Scientist: The target is a universal stress protein from Planctomycetia.

Target sequence: MISIRRILVPTDFSDCATKAVRYAAELADKFGAELVLLHVVPDTVLALPDAVMPAPVPVTDLEALTEAGKVGLANLVTALGLQPRNPRREVRLGAPEQEIPAAAKDLGADLVCVGTHGRGGLARVFLGSVAEQVVRHAHCPVLTVRPDTH

Starting minibinder sequence: SPLMRITLYVDHGGRVYELELSDATGIARVYRARDDDDPDPELVAIAPYETVASAMDILEEAMAR

The predicted pose of the binder on its target:
């Protein structure tokens, strides 16, 4: 019997990631599990166009990006009608392919639900590099969600 | 509004199980792979599903065999 107490759902606010949140909420209801929403602000979002970024990003810019992530997660909770579940909301800075497996371990997640952009296939799916790293490195089951492209 | 394909990966009994769900067909398929890189996993269950939550029962039944 599969037992799930905590579901981590990383989101970049894409349609696939939003669908992953909906499926995770269904599973949270089935298992009585806690739902944790995670947004990772990628390091590359801090780079300026047309320039190498040799200088550190000021602390106030990092705080603004973190706050925007928190606002984005709050808006997602409202848009999906998740207020009764009161999901935990987390923001991290870094490379998503590294931060998502680390967050799953740190938070004791029993399932990770991740949206991806993949190509179709019968038994094996091309996964985006983030989802592939999550599937490879997570200590728990992983649910992936992708568009069904022809 | 694209249709979605969902895959759940679970390790059980030294094997990798993959529950594949298709919005387009409403059909759940359970594959059992020898390892992470198996190019030809075995189809061990196929059934209609209504929700991702109900499809978990299909996966659990297949793993119990």
């Amino acid at each position: 019997m599969i037992s799930i107490r905590r579901i981590l759902v990383p989101t970049d606010f894409s349609d696939c990631a939003t669908k992953a949140v909906r499926y995770a909420a269904e599973l949270a209801d089935k298992f009585g599990a806690e739902l944790v929403l995670l947004h990772v602000v990628p390091d590359t979002v801090l780079a300026l166009p047309d320039a190498v970024m040799p200088a550190p990003v000021p602390v106030t810019d990092l705080e603004a990006l973190t706050e925007a992530g928190k606002v984005g997660l709050a808006n997602l909770v409202t848009a999906l009608g998740l207020q009764p579940r009161n999901p935990r909301r987390e923001v991290r800075l870094g490379a998503p392919e590294q931060e998502i497996p680390a967050a799953a371990k740190d938070l004791g997640a029993d399932l990770v639900c991740v949206g991806t952009h993949g190509r179709g296939g019968l038994a094996r799916v091309f996964l985006g590099s983030v989802a592939e790293q999550v599937v490879r490195h997570a200590h728990c089951p992983v649910l992936t969600v992708r568009p069904d492209t022809h | 509004s694209p249709l979605m394909r969902i895959t759940l990966y679970v390790d059980h009994g030294g094997r990798v199980y993959e529950l594949e769900l298709s919005d387009a067909t409403g059909i759940a398929r359970v594959y059992r792979a020898r390892d992470d890189d198996d190019p030809d996993p075995e189809l061990v269950a196929i059934a209609p599903y209504e929700t991702v939550a109900s499809a978990m029962d299909i996966l659990e039944e297949a793993m119990a065999r």

All structures here, and all verdicts on whether a change strengthens, weakens or preserves binding, are computed rather than measured.

The first candidate is R5D/V10L. Binder R5 pairs its backbone with target R146 and forms a salt bridge with target D148, while binder V10 rests on target P141. What happens?

Colleague: Predicted affinity is much lower, so the starting design remains the reference. D5 keeps only the backbone bond, L10 adds contact with target I2, and the binder shifts, loosening contacts at its L3 and M4. An acid near target D148 may be repelled, though the two replacements are not separated here.

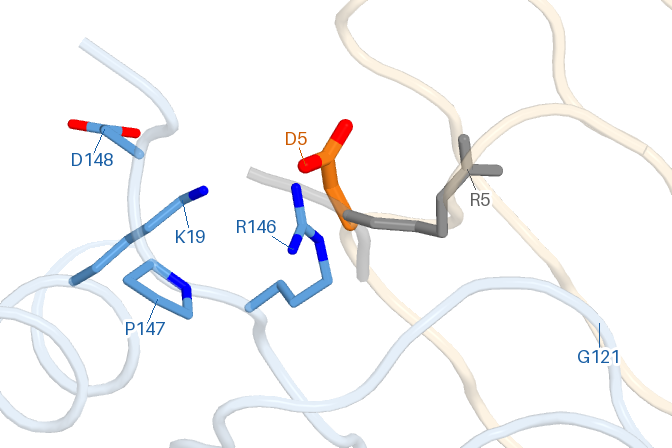
R5D near target K19, R146 and D148, with the old side chain gray, the new one orange and target residues blue. Here and below, any dashes link polar atoms that lie close in one sampled model; a bond that most other predictions lack is treated as absent in the text.

Scientist: Binder L3, in a loop, makes a backbone hydrogen bond with target D148. What does L3T do?

Colleague: Predicted affinity is about the same, and the reference stands. T3 makes the same bond, which presumably depends little on the side chain.

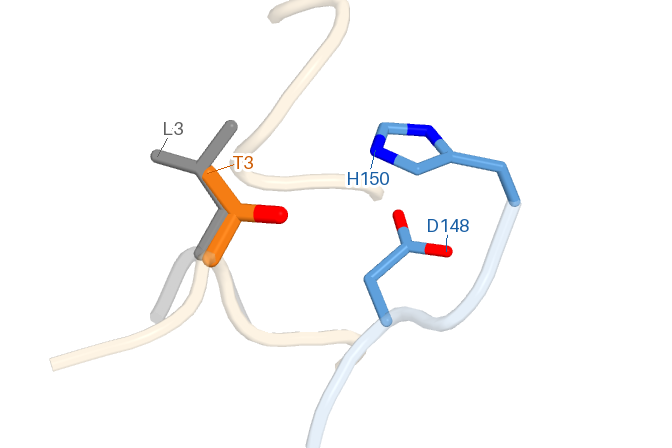
L3T beside target D148 and H150.

Scientist: How about E18V? This glutamate, on the binder's second strand, only grazes target A123 and R124.

Colleague: Predicted affinity is higher, and E18V joins the reference. Valine has no consistent contact with the target. Elsewhere, binder L59 reaches target I2 while binder I6 and T7 lose some contact, so the interface offers no clear explanation.

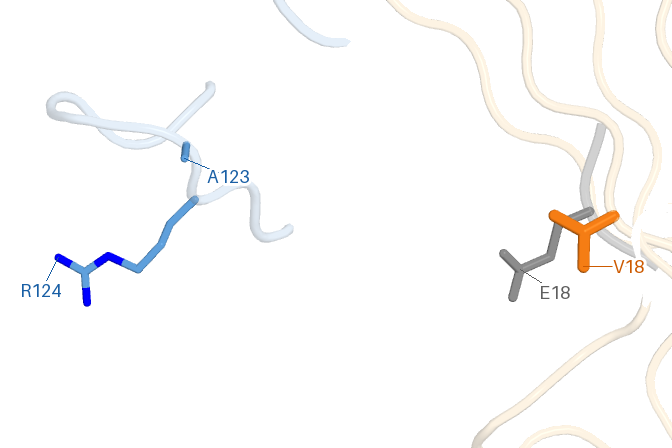
E18V with target A123 and R124.

Scientist: On the binder's first strand, M4 lies against target C16, K19, V145 and R146. How does M4L compare?

Colleague: It has far lower predicted affinity, so methionine stays. Leucine keeps target K19 and V145 and picks up Y23, but loses C16 and R146. Binder D23 also loses its hydrogen bond to target Y23. The site probably suits a flexible, unbranched chain better than a branched one.

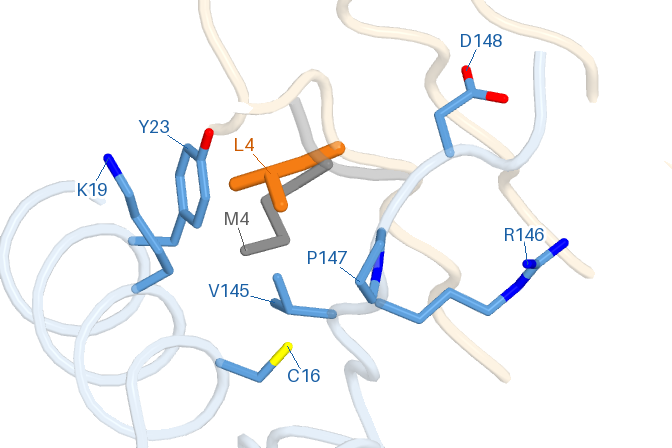
M4L among target C16, K19, Y23, V145 and R146.

Scientist: T51S changes a binder loop residue that just brushes target E26. Does it matter?

Colleague: Predicted affinity hardly moves, and T51 is retained. Serine brushes the same residue, suggesting that threonine's methyl group contributes little.

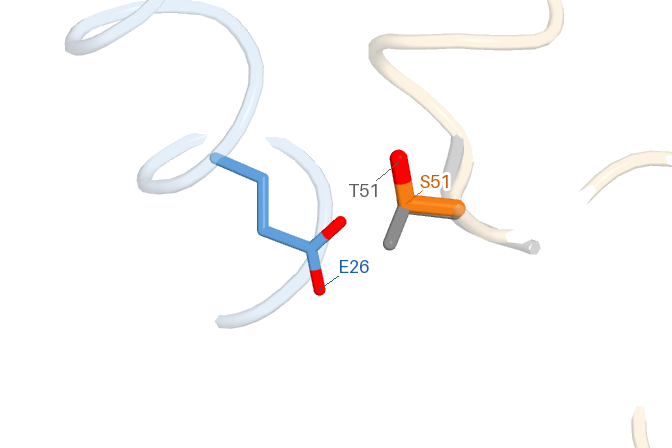
T51S next to target E26.

Scientist: Binder S22, on the second strand, hydrogen-bonds to target D148. What about S22N?

Colleague: Predicted affinity is much lower, and the reference keeps serine. Asparagine makes only glancing contact with target D148, without the hydrogen bond. Its longer amide probably cannot place a donor where the small hydroxyl does, and added contacts along the binder's first strand do not compensate.

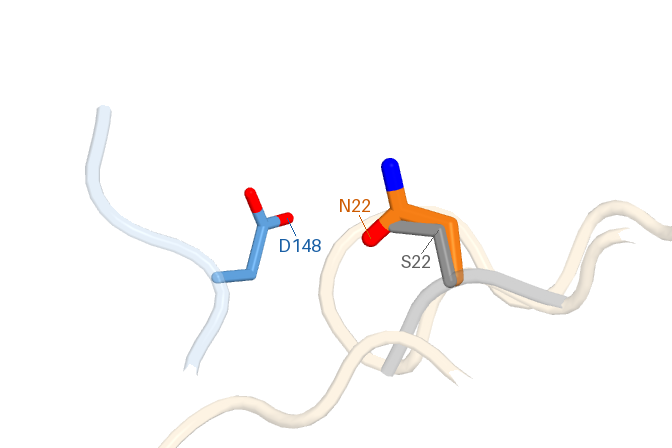
S22N beside target D148.

Scientist: In the adjoining binder loop, D23 hydrogen-bonds to the target's Y23. What follows from D23I?

Colleague: A far lower predicted affinity, so D23 stays. The complex cannot be modelled reliably, which leaves no new contacts to describe. Isoleucine's side chain cannot accept a hydrogen bond from tyrosine, and that is one plausible cause.

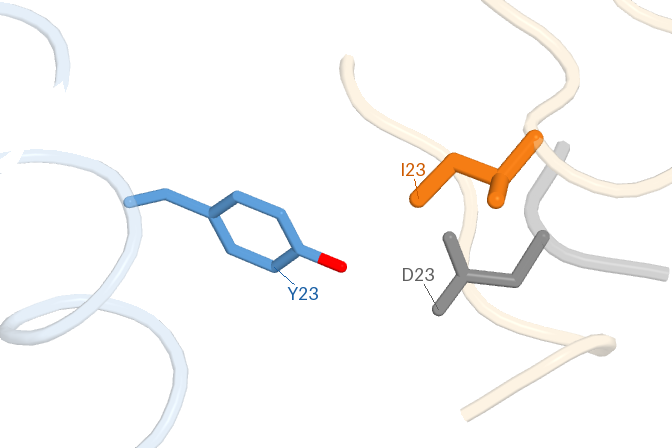
Binder replacement D23I with target Y23.

Scientist: R5N returns to the binder arginine that lies against target R146 and D148 and forms a salt bridge with the latter. How does it fare?

Colleague: Predicted affinity is lower, and R5 remains. Asparagine preserves the backbone pairing and the packing, but the salt bridge goes, as does the bond from binder S22 to target D148. A positive charge near that aspartate seems useful, even with the target's R146 close by.

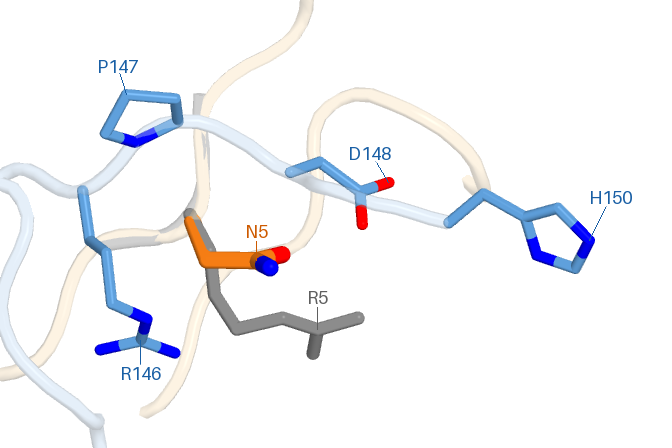
R5N near target R146, P147, D148 and H150.

Scientist: Consider I6V/A24G. Binder I6, on the first strand, sits against target Y23 and L143, and binder loop residue A24 skims target D148 and H150.

Colleague: The pair leaves predicted affinity essentially unchanged and is not carried forward. V6 touches the same partners, and G24 still skims target D148. A slightly smaller hydrophobic side chain appears adequate at position 6.

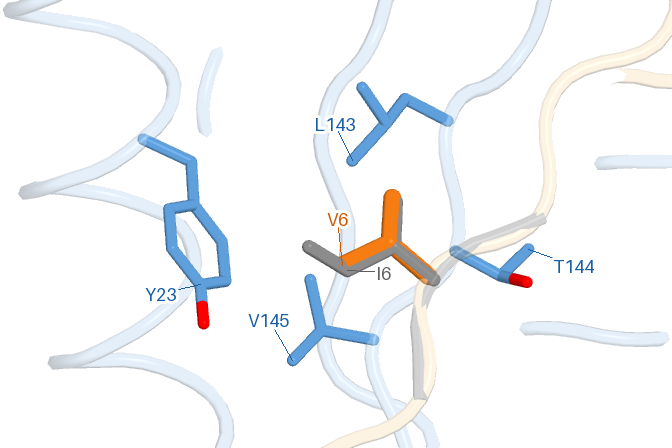
I6V with target Y23, L143, T144 and V145.

Scientist: And D11P/D23E? Binder D11, on the first strand, has no lasting target contact, while binder D23 has its hydrogen bond to target Y23.

Colleague: This candidate has higher predicted affinity and becomes the reference. P11 settles against target P141, and E23 keeps the bond to the tyrosine. Binder Y9 gains backbone pairing with target V142, and binder A53 meets target E26. Proline may add a nonpolar contact and stiffen the backbone, or glutamate may reach its partner more comfortably, but neither can be credited alone.

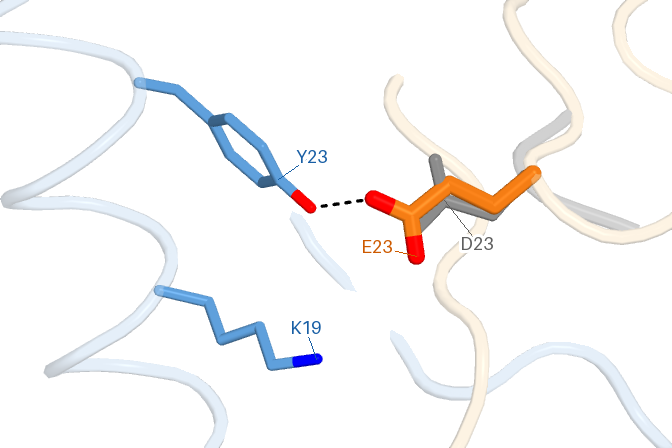
D23E near target K19 and Y23.

Scientist: In L8F/E23D, the binder's L8 starts out against target L143, and its E23 is bonded to target Y23. What is the result?

Colleague: Predicted affinity is much lower, so neither replacement is kept. F8 spreads across target L111, P141, V142 and L143, while D23 only brushes target Y23 and D148. The ring may crowd the interface despite touching more residues, but the lost hydrogen bond could also be responsible.

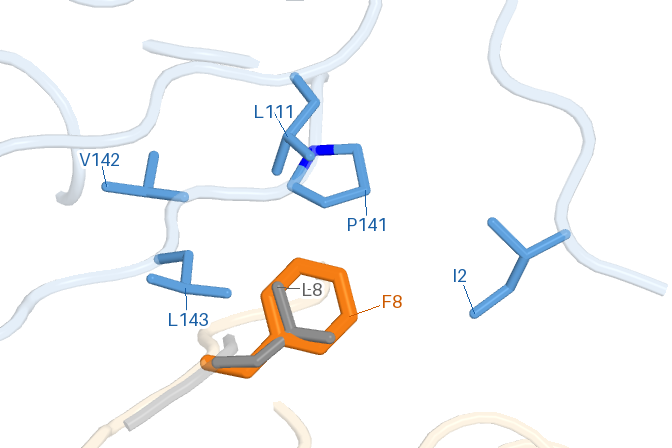
L8F among target I2, L111, P141, V142 and L143.

Scientist: Binder T7 pairs with target T144, backbone to backbone. What does T7Q change?

Colleague: Very little in predicted affinity, and the reference holds. Glutamine maintains the pairing, and binder D37 gains a salt bridge with target R136. The main chain seems to do most of the work at position 7.

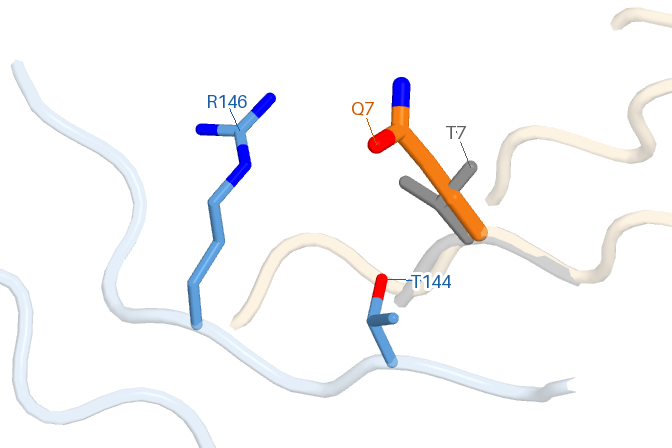
T7Q beside target T144 and R146.

Scientist: On the binder's helix, M56 nestles among target I2, L27, K30 and F31. How does M56F do?

Colleague: Predicted affinity comes out lower, so M56 stays. Phenylalanine retains target I2, L27 and F31 but loses K30. A rigid ring probably follows this largely hydrophobic surface less well than methionine does.

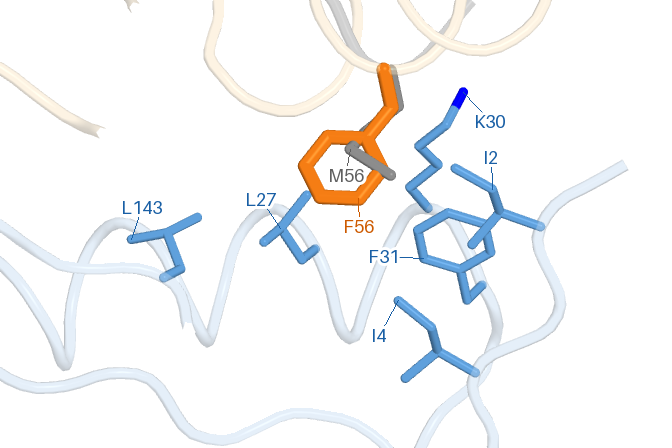
M56F among target I2, L27, K30 and F31.

Scientist: What about R5K, at the binder arginine that pairs with target R146 and bridges to target D148?

Colleague: Predicted affinity is comparable, and arginine is retained. Lysine keeps the backbone bond and packs against both residues, though without a defined salt bridge. Together with R5N, this suggests that a long, positive side chain matters more than that exact bridge.

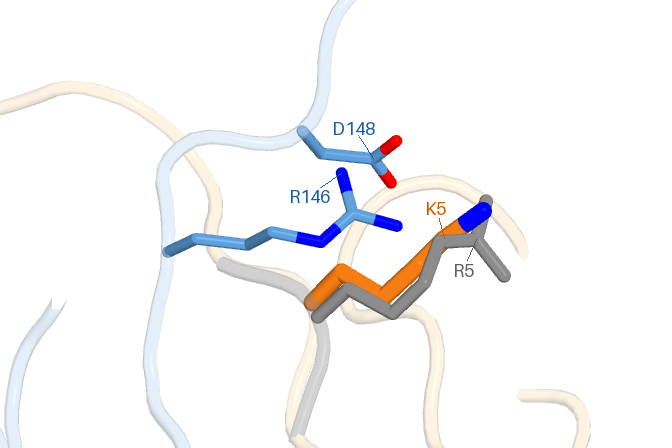
R5K with target R146 and D148.

Scientist: Binder Y9 makes a backbone hydrogen bond with target V142. What happens with Y9I?

Colleague: Predicted affinity stays roughly level, leaving the reference as it is. Isoleucine keeps that bond and touches target L127, while binder T7 gains a hydrogen bond to target R146. The aromatic ring appears dispensable when another strand-friendly residue takes its place.

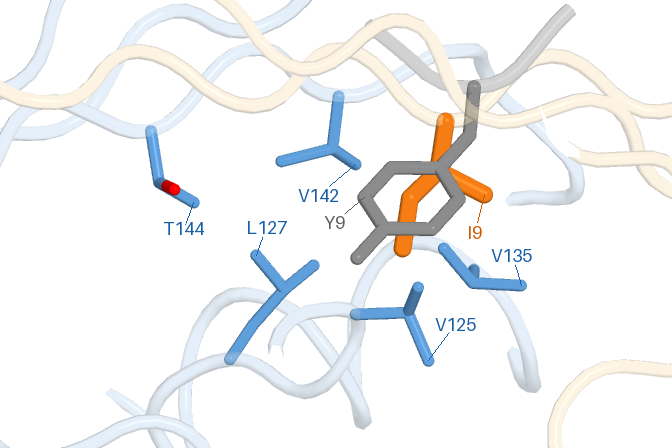
Y9I near target L127, V135, V142 and T144.

Scientist: Take E23L/E60Q. Binder E23 hydrogen-bonds to target Y23, and binder E60, on the helix, touches target I2 and hydrogen-bonds to its backbone.

Colleague: Predicted affinity is far lower, and both glutamates stay. L23 scarcely reaches the tyrosine, and Q60 lies against target M1 and I2 without the backbone bond. Binder M4, V52 and M56 each lose some contact too. The missing hydrogen bonds are a likely cause. The result resembles D23I, but the share due to each replacement is unknown.

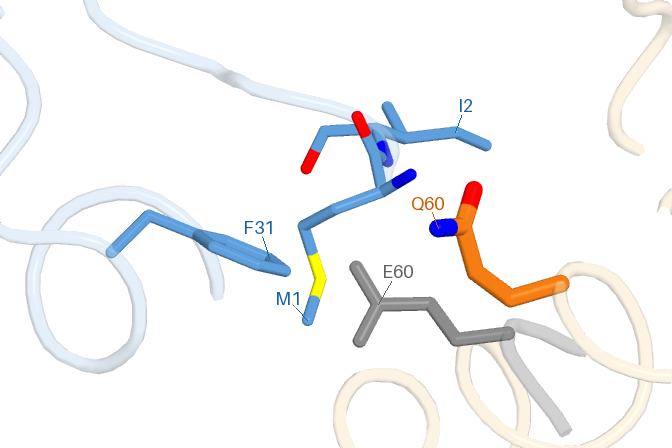
E60Q with target M1, I2 and F31.

Scientist: At the binder's N-terminus, S1 lightly touches target K19. Does S1G make a difference?

Colleague: There is no appreciable change in predicted affinity, and S1 remains. Glycine has no stable target contact, so the serine probably contributes little.

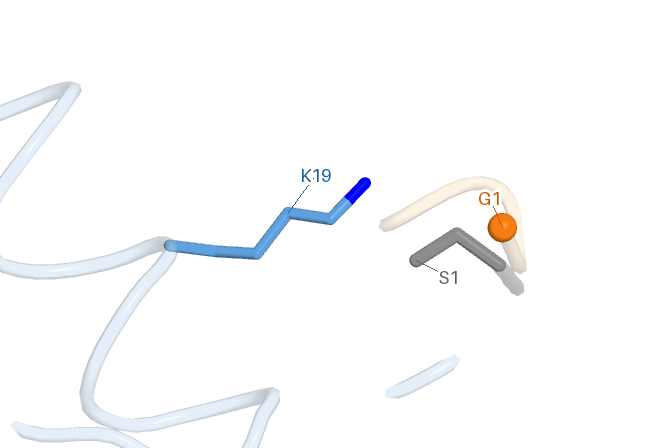
S1G near target K19.

Scientist: I6T alters the binder residue lying against target Y23 and L143. Where does that land?

Colleague: At a lower predicted affinity, so isoleucine is kept. Threonine touches the same residues, and binder E23 gains a salt bridge with target K19. Since the similarly sized valine is tolerated in I6V/A24G, the likely cost is placing a hydroxyl in a hydrophobic contact.

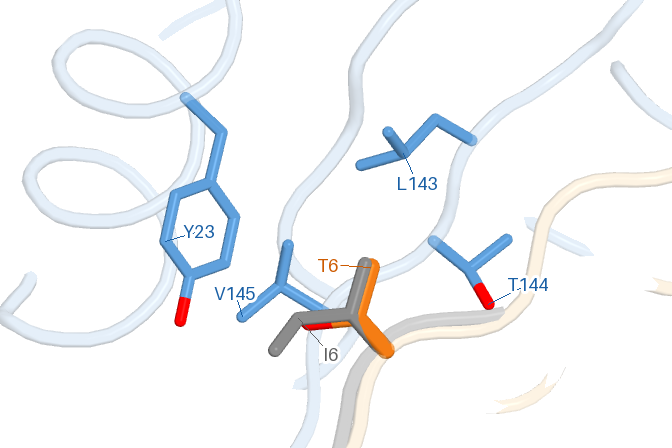
I6T with target Y23, L143, T144 and V145.

Scientist: Binder loop residue D36 makes only faint contact with target V135. What does D36L give?

Colleague: Higher predicted affinity, making this the new reference. Leucine packs against target V135 and R136, and neighbouring binder D37 forms a salt bridge with that arginine. Binder M4 also reaches target P147, and binder T7 hydrogen-bonds to target R146. Leucine probably suits the valine and the arginine's hydrocarbon stem better than a short acid does.

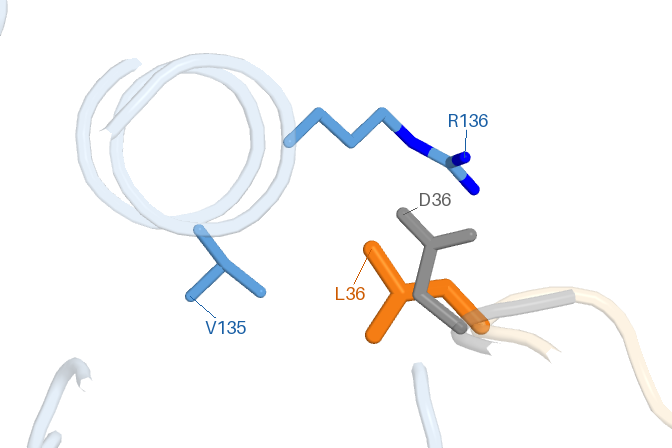
D36L beside target V135 and R136.

Scientist: Which design comes out best overall?

Colleague: The one carrying D11P/E18V/D23E/D36L. Its predicted affinity is much higher than the starting design's, and its interface is modelled with confidence.

Its sequence is: SPLMRITLYVPHGGRVYVLELSEATGIARVYRARDLDDPDPELVAIAPYETVASAMDILEEAMAR

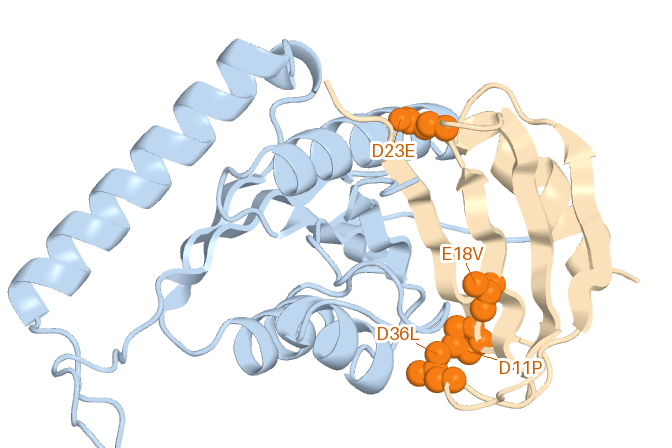
The whole final complex, with the target pale blue, the binder pale orange and side chains that differ from the start as orange spheres.

Scientist: So what does this target want from a binder?

Colleague: The predictions favor a strand that pairs with the backbone of target V142, T144, R146 and D148 through binder positions 9, 7, 5 and 3. Side chains at 3, 7 and 9 have some latitude. Binder position 4 prefers flexible methionine, 5 a long positive side chain near target D148, and 6 a hydrophobic one against target Y23 and L143.

Around that strand, they favor serine at binder 22 for target D148, an acid at binder 23 that hydrogen-bonds to target Y23, and leucine at binder 36 against target V135 and R136. On the binder's helix, M56 suits the patch around target I2, L27 and F31. Binder V18 helps for unclear reasons, while support for binder L8, P11 and E60 comes only from paired replacements.

The predictions argue against branching at binder position 4, removing the positive charge at 5, adding polarity at 6, and giving up the hydrogen bonds at 22 and 23. They also disfavor a bulky ring at 56, and possibly at 8, where fit appears to count for more than size.